Engineer: The target is a phage tail collar domain-containing protein from Enterobacterales: MRKEKSSCQSGRWGGIDNYPIGSPIPWPSTTPPPGYFVMAGQRFSCGSYPQLARAYPGCVLPDLRGVFIRGLDNDRGQDPGRTILSFQADQSNMTASYGGALHGHHRGMTYYYPGGQEVRPKNVAFNYIVKAG

The starting antibody Fv, with heavy (HC) and light (LC) chains each numbered sequentially, is: VH: QVQLLESGGGLVQPGRSLRLSCAASGFTVSKEDMHWVRQPPGKGLEWVSGSFSKSGEKVYADSVKGRFTISRDSAKNSLHLQMNSLRVEDTALYYCAKEDIVPIPSGSIPGGMAIWGQGTMVTVSS VL: AIRMTQSPSSLSASVGDRVTITCRASQSVSTILNWYQQKPGKAPNLLIYAASSLQSGVPSRFSGSGSGTDFTLTISSLQPEDFATYYCQQVYDDPYTFGGGTKVEIK

Modelled complex:
Amino acid sequence: MRKEKSSCQSGRWGGIDNYPIGSPIPWPSTTPPPGYFVMAGQRFSCGSYPQLARAYPGCVLPDLRGVFIRGLDNDRGQDPGRTILSFQADQSNMTASYGGALHGHHRGMTYYYPGGQEVRPKNVAFNYIVKAG
Amino acid sequence: QVQLLESGGGLVQPGRSLRLSCAASGFTVSKEDMHWVRQPPGKGLEWVSGSFSKSGEKVYADSVKGRFTISRDSAKNSLHLQMNSLRVEDTALYYCAKEDIVPIPSGSIPGGMAIWGQGTMVTVSS
Amino acid sequence: AIRMTQSPSSLSASVGDRVTITCRASQSVSTILNWYQQKPGKAPNLLIYAASSLQSGVPSRFSGSGSGTDFTLTISSLQPEDFATYYCQQVYDDPYTFGGGTKVEIK
């Protein structure tokens, strides 16, 4: 979908309406506003959306469904080795307890995993959308 | 095993219609970016149409726009090309192809058409 | 539409030669360009994507370079099985056009 090339409307030139093209925006509905894409890993035509292509030069949006955005480490040491836009899989460590009361005299280990397949904070799901152009 | 198999080609007169099918196995057509590419006998490759799964966008070469329609059938796991108002210059071997999206450290990029069918021949002649 | 011009249209070379094929776009396509090999009677086979990335299973004698409008496919040491026609394709903007092809014949 191509945005009209020229629009001279009072107030819109100074307003950000007001996110830079390419910035992920939390959106509380499954239907994005006109001119926006839900960020679902889709390919877009670089020539049709040249401003979006400057933000995402491969002309493929990140797939932000079901993930959190994390600040890039920038040599702080909290998440070293990360590059902008890189994907990071979840990490959850197994814990274990050691008990002596299993099957006669043999001692076993009981492994404890956090609930579900990943450790995550409490959260509320929004779509991430992006202004296309 | 990932495969594509085209069918529906044949000999038709100018102005008539044909519908091509591309049956996929080893992956789900509705989740992938799919293309039609044709090759006139003895000539080079020509991109015809593309269908992008996540955006729902359908795109066409100028030479076929308004005459050809790309579509998918999720129940049959197939891609289709409805070709109307056929012309002699539409004579070609028609390929179905799957385009990859490749993750890289700085995002994702198009990974080219890695999977092709063997083609179905369309001949438009009086 | 972005026009893709390949050169040469054909060439002959000996086994072991270094072969260079060029592809020029009528406007910038960034690095969003693929290379394919097609042998007679067969479907195209992807060699290079994103201008320089080698597809899995493709021999390392193939390499690609370039960005913007000028691109090169190089075969460092031509083998008998490399007899084929080679195509570039931009996938930067629809329609996603191919170059005209380069036929490589081995002497």

Analyst: All structures and binding effects here are computed, and none has been tested experimentally.

Engineer: LC Y92, in CDR-L3, lies against target C46 and G47, with a backbone hydrogen bond to C46. Is binding better with Y92E?

Analyst: No, it is predicted to be worse. No reliable pose emerges, perhaps because a charged glutamate cannot replace the ring's packing.

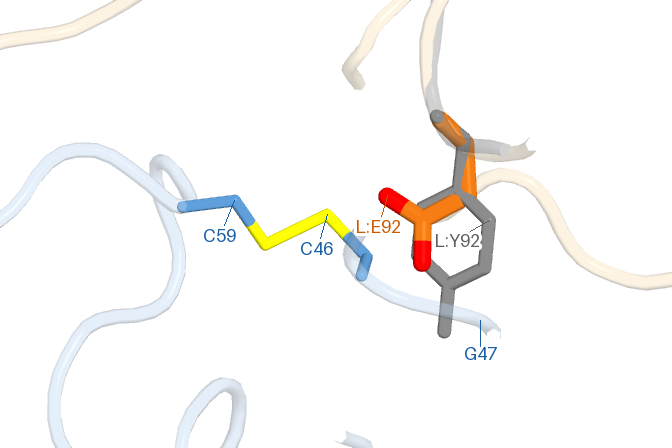
LC Y92E overlaid on the earlier pose near C46, G47 and C59, with the old side chain gray, the new orange and target residues blue. Here and below, any dashes link polar atoms that lie close in one sampled model; the text goes by what most predictions agree on, which may be fewer bonds.

Engineer: HC P110, in CDR-H3, rests on target R43 and V60. How do you rate P110E?

Analyst: Most likely harmful, as predicted. The pose is uncertain, but losing proline's rigidity and putting charge beside V60 could both hurt.

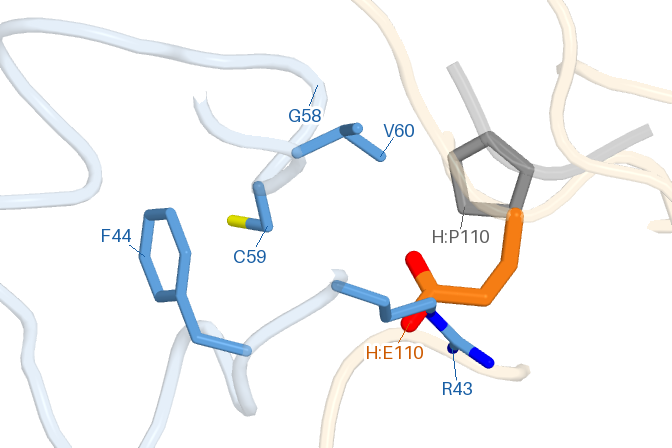
HC P110E overlaid on the earlier pose near target R43 and V60.

Engineer: HC K54, in CDR-H2, touches target G41 and Q42, close to the positive R65. How does K54Y compare?

Analyst: It is predicted to bind more tightly and becomes the incumbent. Tyrosine packs against target A40 and Q42, and probably relieves the charge repulsion.

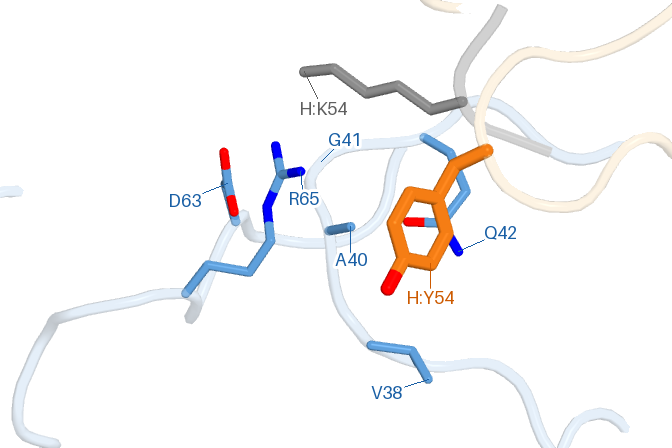
HC K54Y beside target A40, Q42 and R65.

Engineer: Next come HC Y54H, I101M and S106T with LC Y96N. Y54 contacts target A40 and Q42, and I101 contacts V60; S106 grazes I84 and L85, and Y96 grazes R43 and S45. Gain or loss?

Analyst: A large predicted loss. With simultaneous mutations and no dependable pose, no single one can be blamed.

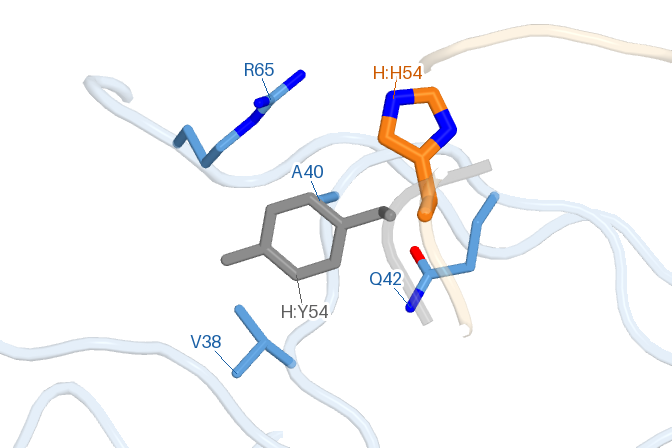
HC Y54H near target A40 and Q42.

Engineer: HC S108, in CDR-H3, sits against target V60. Does S108D outperform the incumbent?

Analyst: No, it underperforms in the model. Aspartate still meets V60, but HC F52 leaves target R43, and hydrogen bonds to target Y49 and S45 disappear. Charge against a hydrophobic residue may shift the fit.

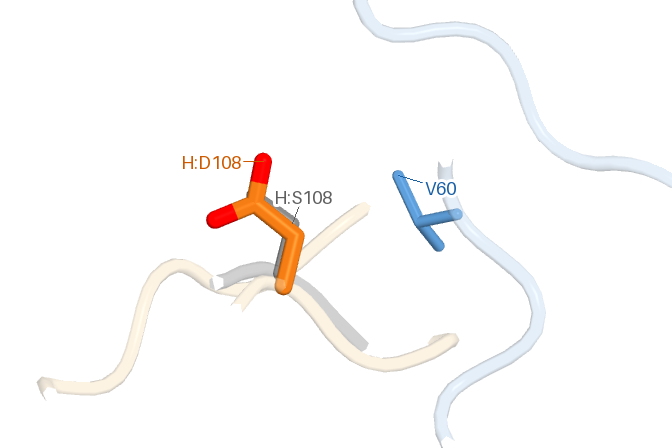
HC S108D beside target V60.

Engineer: In the incumbent, LC Y92 packs on target C46 and makes backbone hydrogen bonds with C46 and G47. Does Y92T raise, lower or preserve binding?

Analyst: It lowers predicted binding sharply, leaving no trustworthy pose. Threonine, like glutamate, may lack the broad surface needed here.

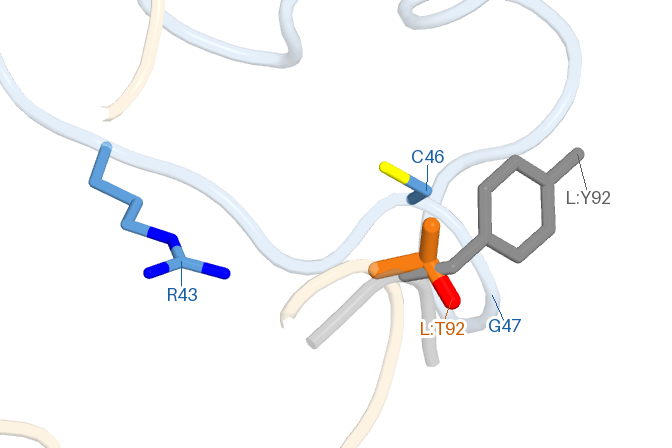
LC Y92T near target C46 and G47.

Engineer: Does LC Y92W, at that same contact, bind better?

Analyst: Yes, the prediction improves, making this the incumbent. Tryptophan keeps the backbone bonds and extends to target C59, which LC I32 now touches too. A larger ring seems to cover these cysteines better.

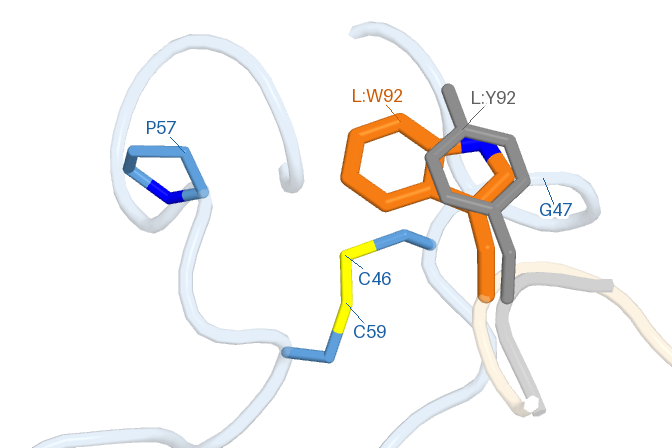
LC Y92W beside target C46, G47 and C59.

Engineer: HC S106 only brushes target I84 and L85. What is your rating of S106N?

Analyst: Predicted neutral, so the incumbent stays. Asparagine hydrogen-bonds to the I84 backbone, but a bond at the edge may merely replace one with water.

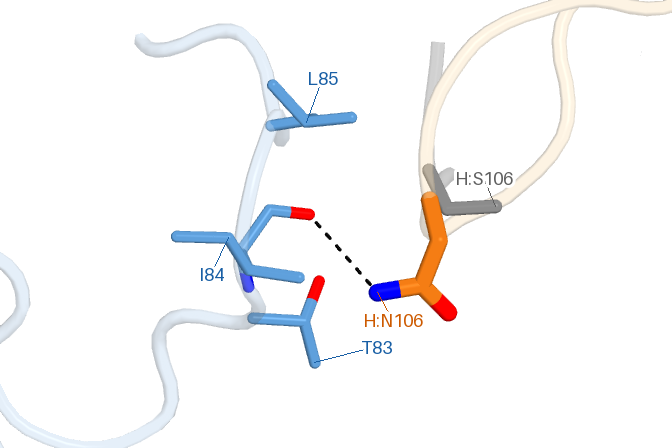
HC S106N near target I84 and L85.

Engineer: LC D93 hydrogen-bonds to target S45 and S48 and lies against G47. How does D93V compare with the incumbent?

Analyst: It is expected to bind far more weakly, and has no convincing pose. A branched, nonpolar side chain may suit this serine-lined spot poorly.

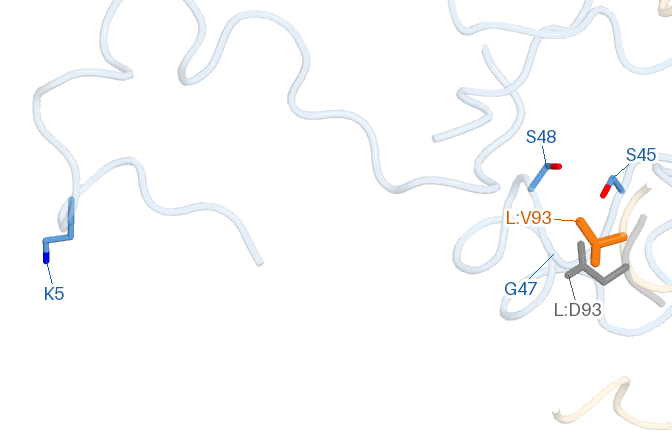
LC D93V near target S45, G47 and S48.

Engineer: Take HC Y54H, S55G, G107L and I109G together. Y54 packs against target V38, A40 and Q42; S55 skims F37, G107 skims L85, and I109 skims G58 and V60. A gain or a loss?

Analyst: A wash in the prediction, so none is kept. H54 contacts target A40 and Q42, and L107 packs against P57 and L85, while both glycines make little contact. New hydrogen bonds to T83 and S45 may offset lost packing on C59 and V60.

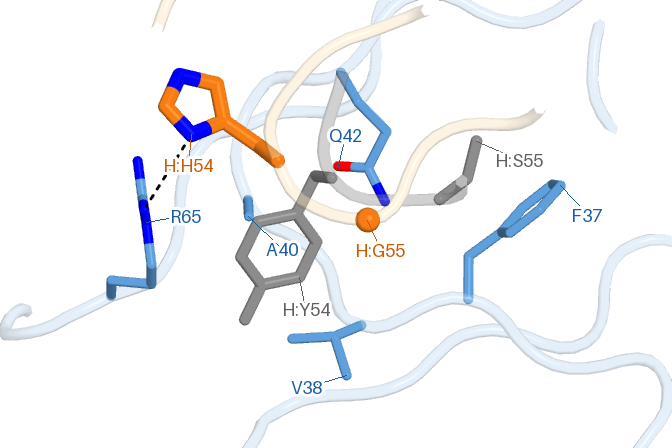
HC Y54H and S55G near target F37, A40 and Q42.

Engineer: Back to LC D93 and its bonds to the target serines. Does D93K beat the incumbent?

Analyst: No, it is modeled as on par and isn't kept. Lysine retains only the G47 packing, so neither those bonds nor the negative charge appears essential. Valine's problem may instead be its shape or lack of polarity.

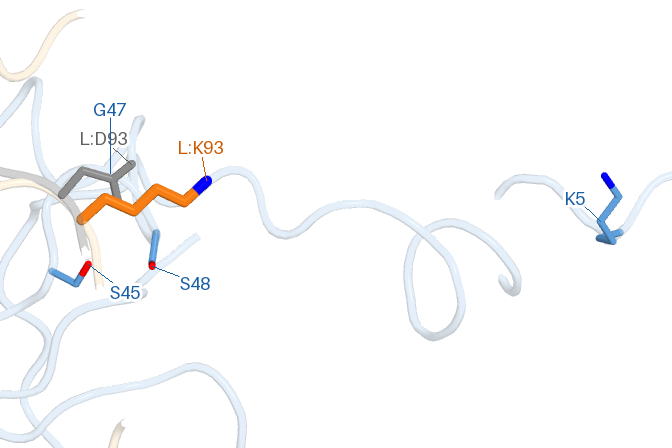
LC D93K near target S45, G47 and S48.

Engineer: LC V91 hydrogen-bonds to target R43 through its backbone. What does V91A do to binding?

Analyst: It lowers it greatly in the prediction. That bond survives, but HC F52 loses R43 and LC D94 loses its bonds to target S45. Valine's bulk may brace the surrounding loops.

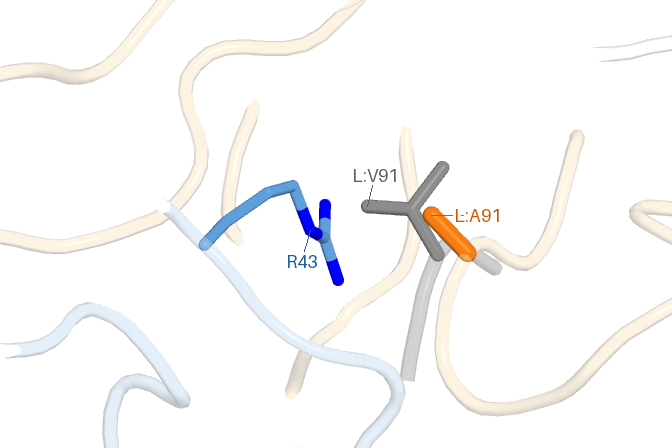
LC V91A beside target R43.

Engineer: HC I109, in CDR-H3, makes only glancing contact with target G58 and V60. Is binding better with I109T?

Analyst: Yes, better as computed, and it becomes the incumbent. Threonine packs against G58 and hydrogen-bonds to its backbone, while LC Y96 gains bonds to target R43 and S45. A short polar group seems well placed here.

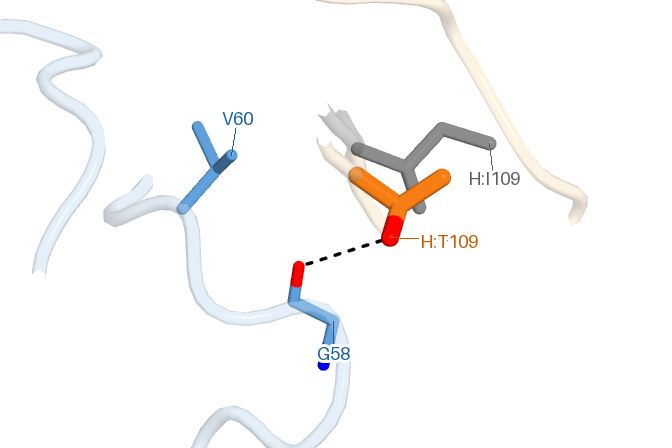
HC I109T beside target G58 and V60.

Engineer: Now HC F52L, Y54F and S106N with LC Y96F. F52 rests on target R43, Y54 on V38, A40 and Q42, and S106 is near I84 and L85. Y96 packs on R43 and hydrogen-bonds to it and S45. Your rating?

Analyst: Beneficial by prediction, and all are carried forward. F54 settles among target F37, Q42, F44, Y49, L61 and A132, and forms a backbone bond with R43. HC D33 and S53 also engage R43. L52 and N106 touch the target only lightly, while F96 packs on R43 and S45. Burying F54 in a largely hydrophobic pocket plausibly helps, but the mutations' contributions can't be separated.

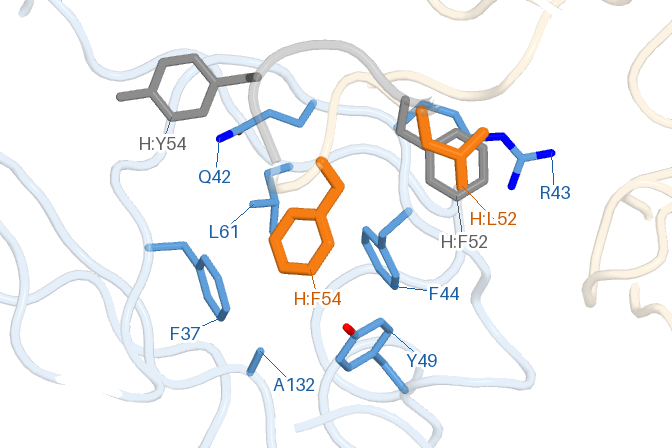
HC Y54F and F52L, with the old binder overlaid on the new pose, near target F37, R43, F44 and Y49.

Engineer: HC T109 packs against target G58 and bonds to its backbone. How does T109Q compare?

Analyst: Its predicted binding is far weaker. Glutamine still touches G58 but loses the bond, and HC P110, LC I32 and LC W92 all come away from target C59. The longer side chain may push this patch apart.

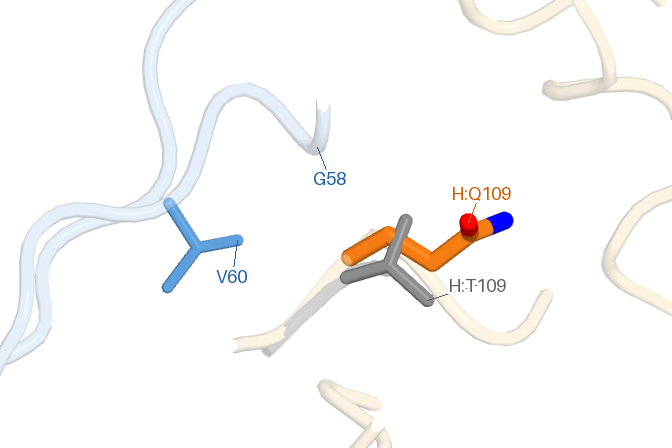
HC T109Q beside target G58 and V60.

Engineer: LC F96 lies against target R43 and S45. Is F96W a gain or a loss?

Analyst: A predicted loss. Tryptophan keeps R43 but not S45, and HC D33 and S53 lose their target contacts, although HC F54 gains some. The larger ring may crowd the space around R43.

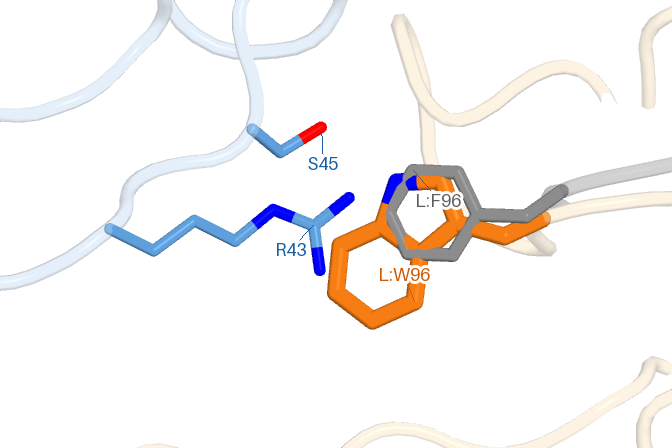
LC F96W beside target R43 and S45.

Engineer: Which candidate is best overall?

Analyst: The incumbent, carrying HC F52L, K54F, S106N and I109T with LC Y92W and Y96F. It has a confidently modeled interface and is predicted to bind far better than the starting design: VH: QVQLLESGGGLVQPGRSLRLSCAASGFTVSKEDMHWVRQPPGKGLEWVSGSLSFSGEKVYADSVKGRFTISRDSAKNSLHLQMNSLRVEDTALYYCAKEDIVPIPNGSTPGGMAIWGQGTMVTVSS VL: AIRMTQSPSSLSASVGDRVTITCRASQSVSTILNWYQQKPGKAPNLLIYAASSLQSGVPSRFSGSGSGTDFTLTISSLQPEDFATYYCQQVWDDPFTFGGGTKVEIK

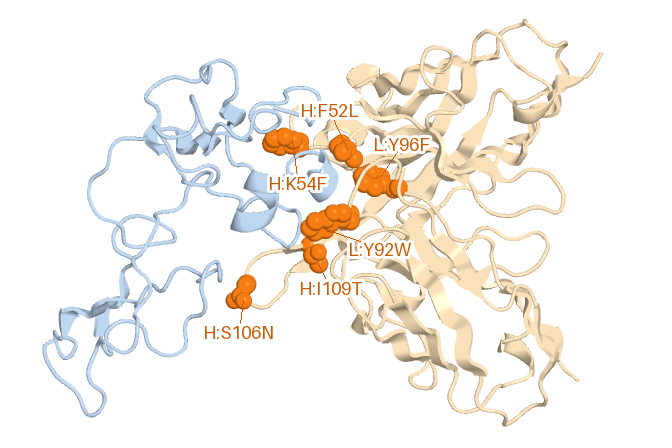
The whole final complex, with the target pale blue, the binder pale orange and side chains that differ from the start as orange spheres.

Engineer: What does this target want from a binder?

Analyst: The predictions favor enclosing target R43, with a salt bridge from HC E99, packing from HC D33, I101 and P110 and LC F96, and backbone bonds involving HC F54 and LC V91. They favor aromatic residues at HC 54, by the target's F37 and F44 pocket, and at LC 92, where tryptophan covers C46 and C59. HC 109 does best with threonine bonding to the target's G58 backbone. LC 93 accepts aspartate or lysine, and HC 106 serine or asparagine.

They disfavor acidic residues at HC 108 and 110 beside target V60, smaller nonaromatic residues at LC 92, valine at LC 93, and trimming LC V91. Extra length or bulk also fares poorly, as with glutamine at HC 109 and tryptophan at LC 96.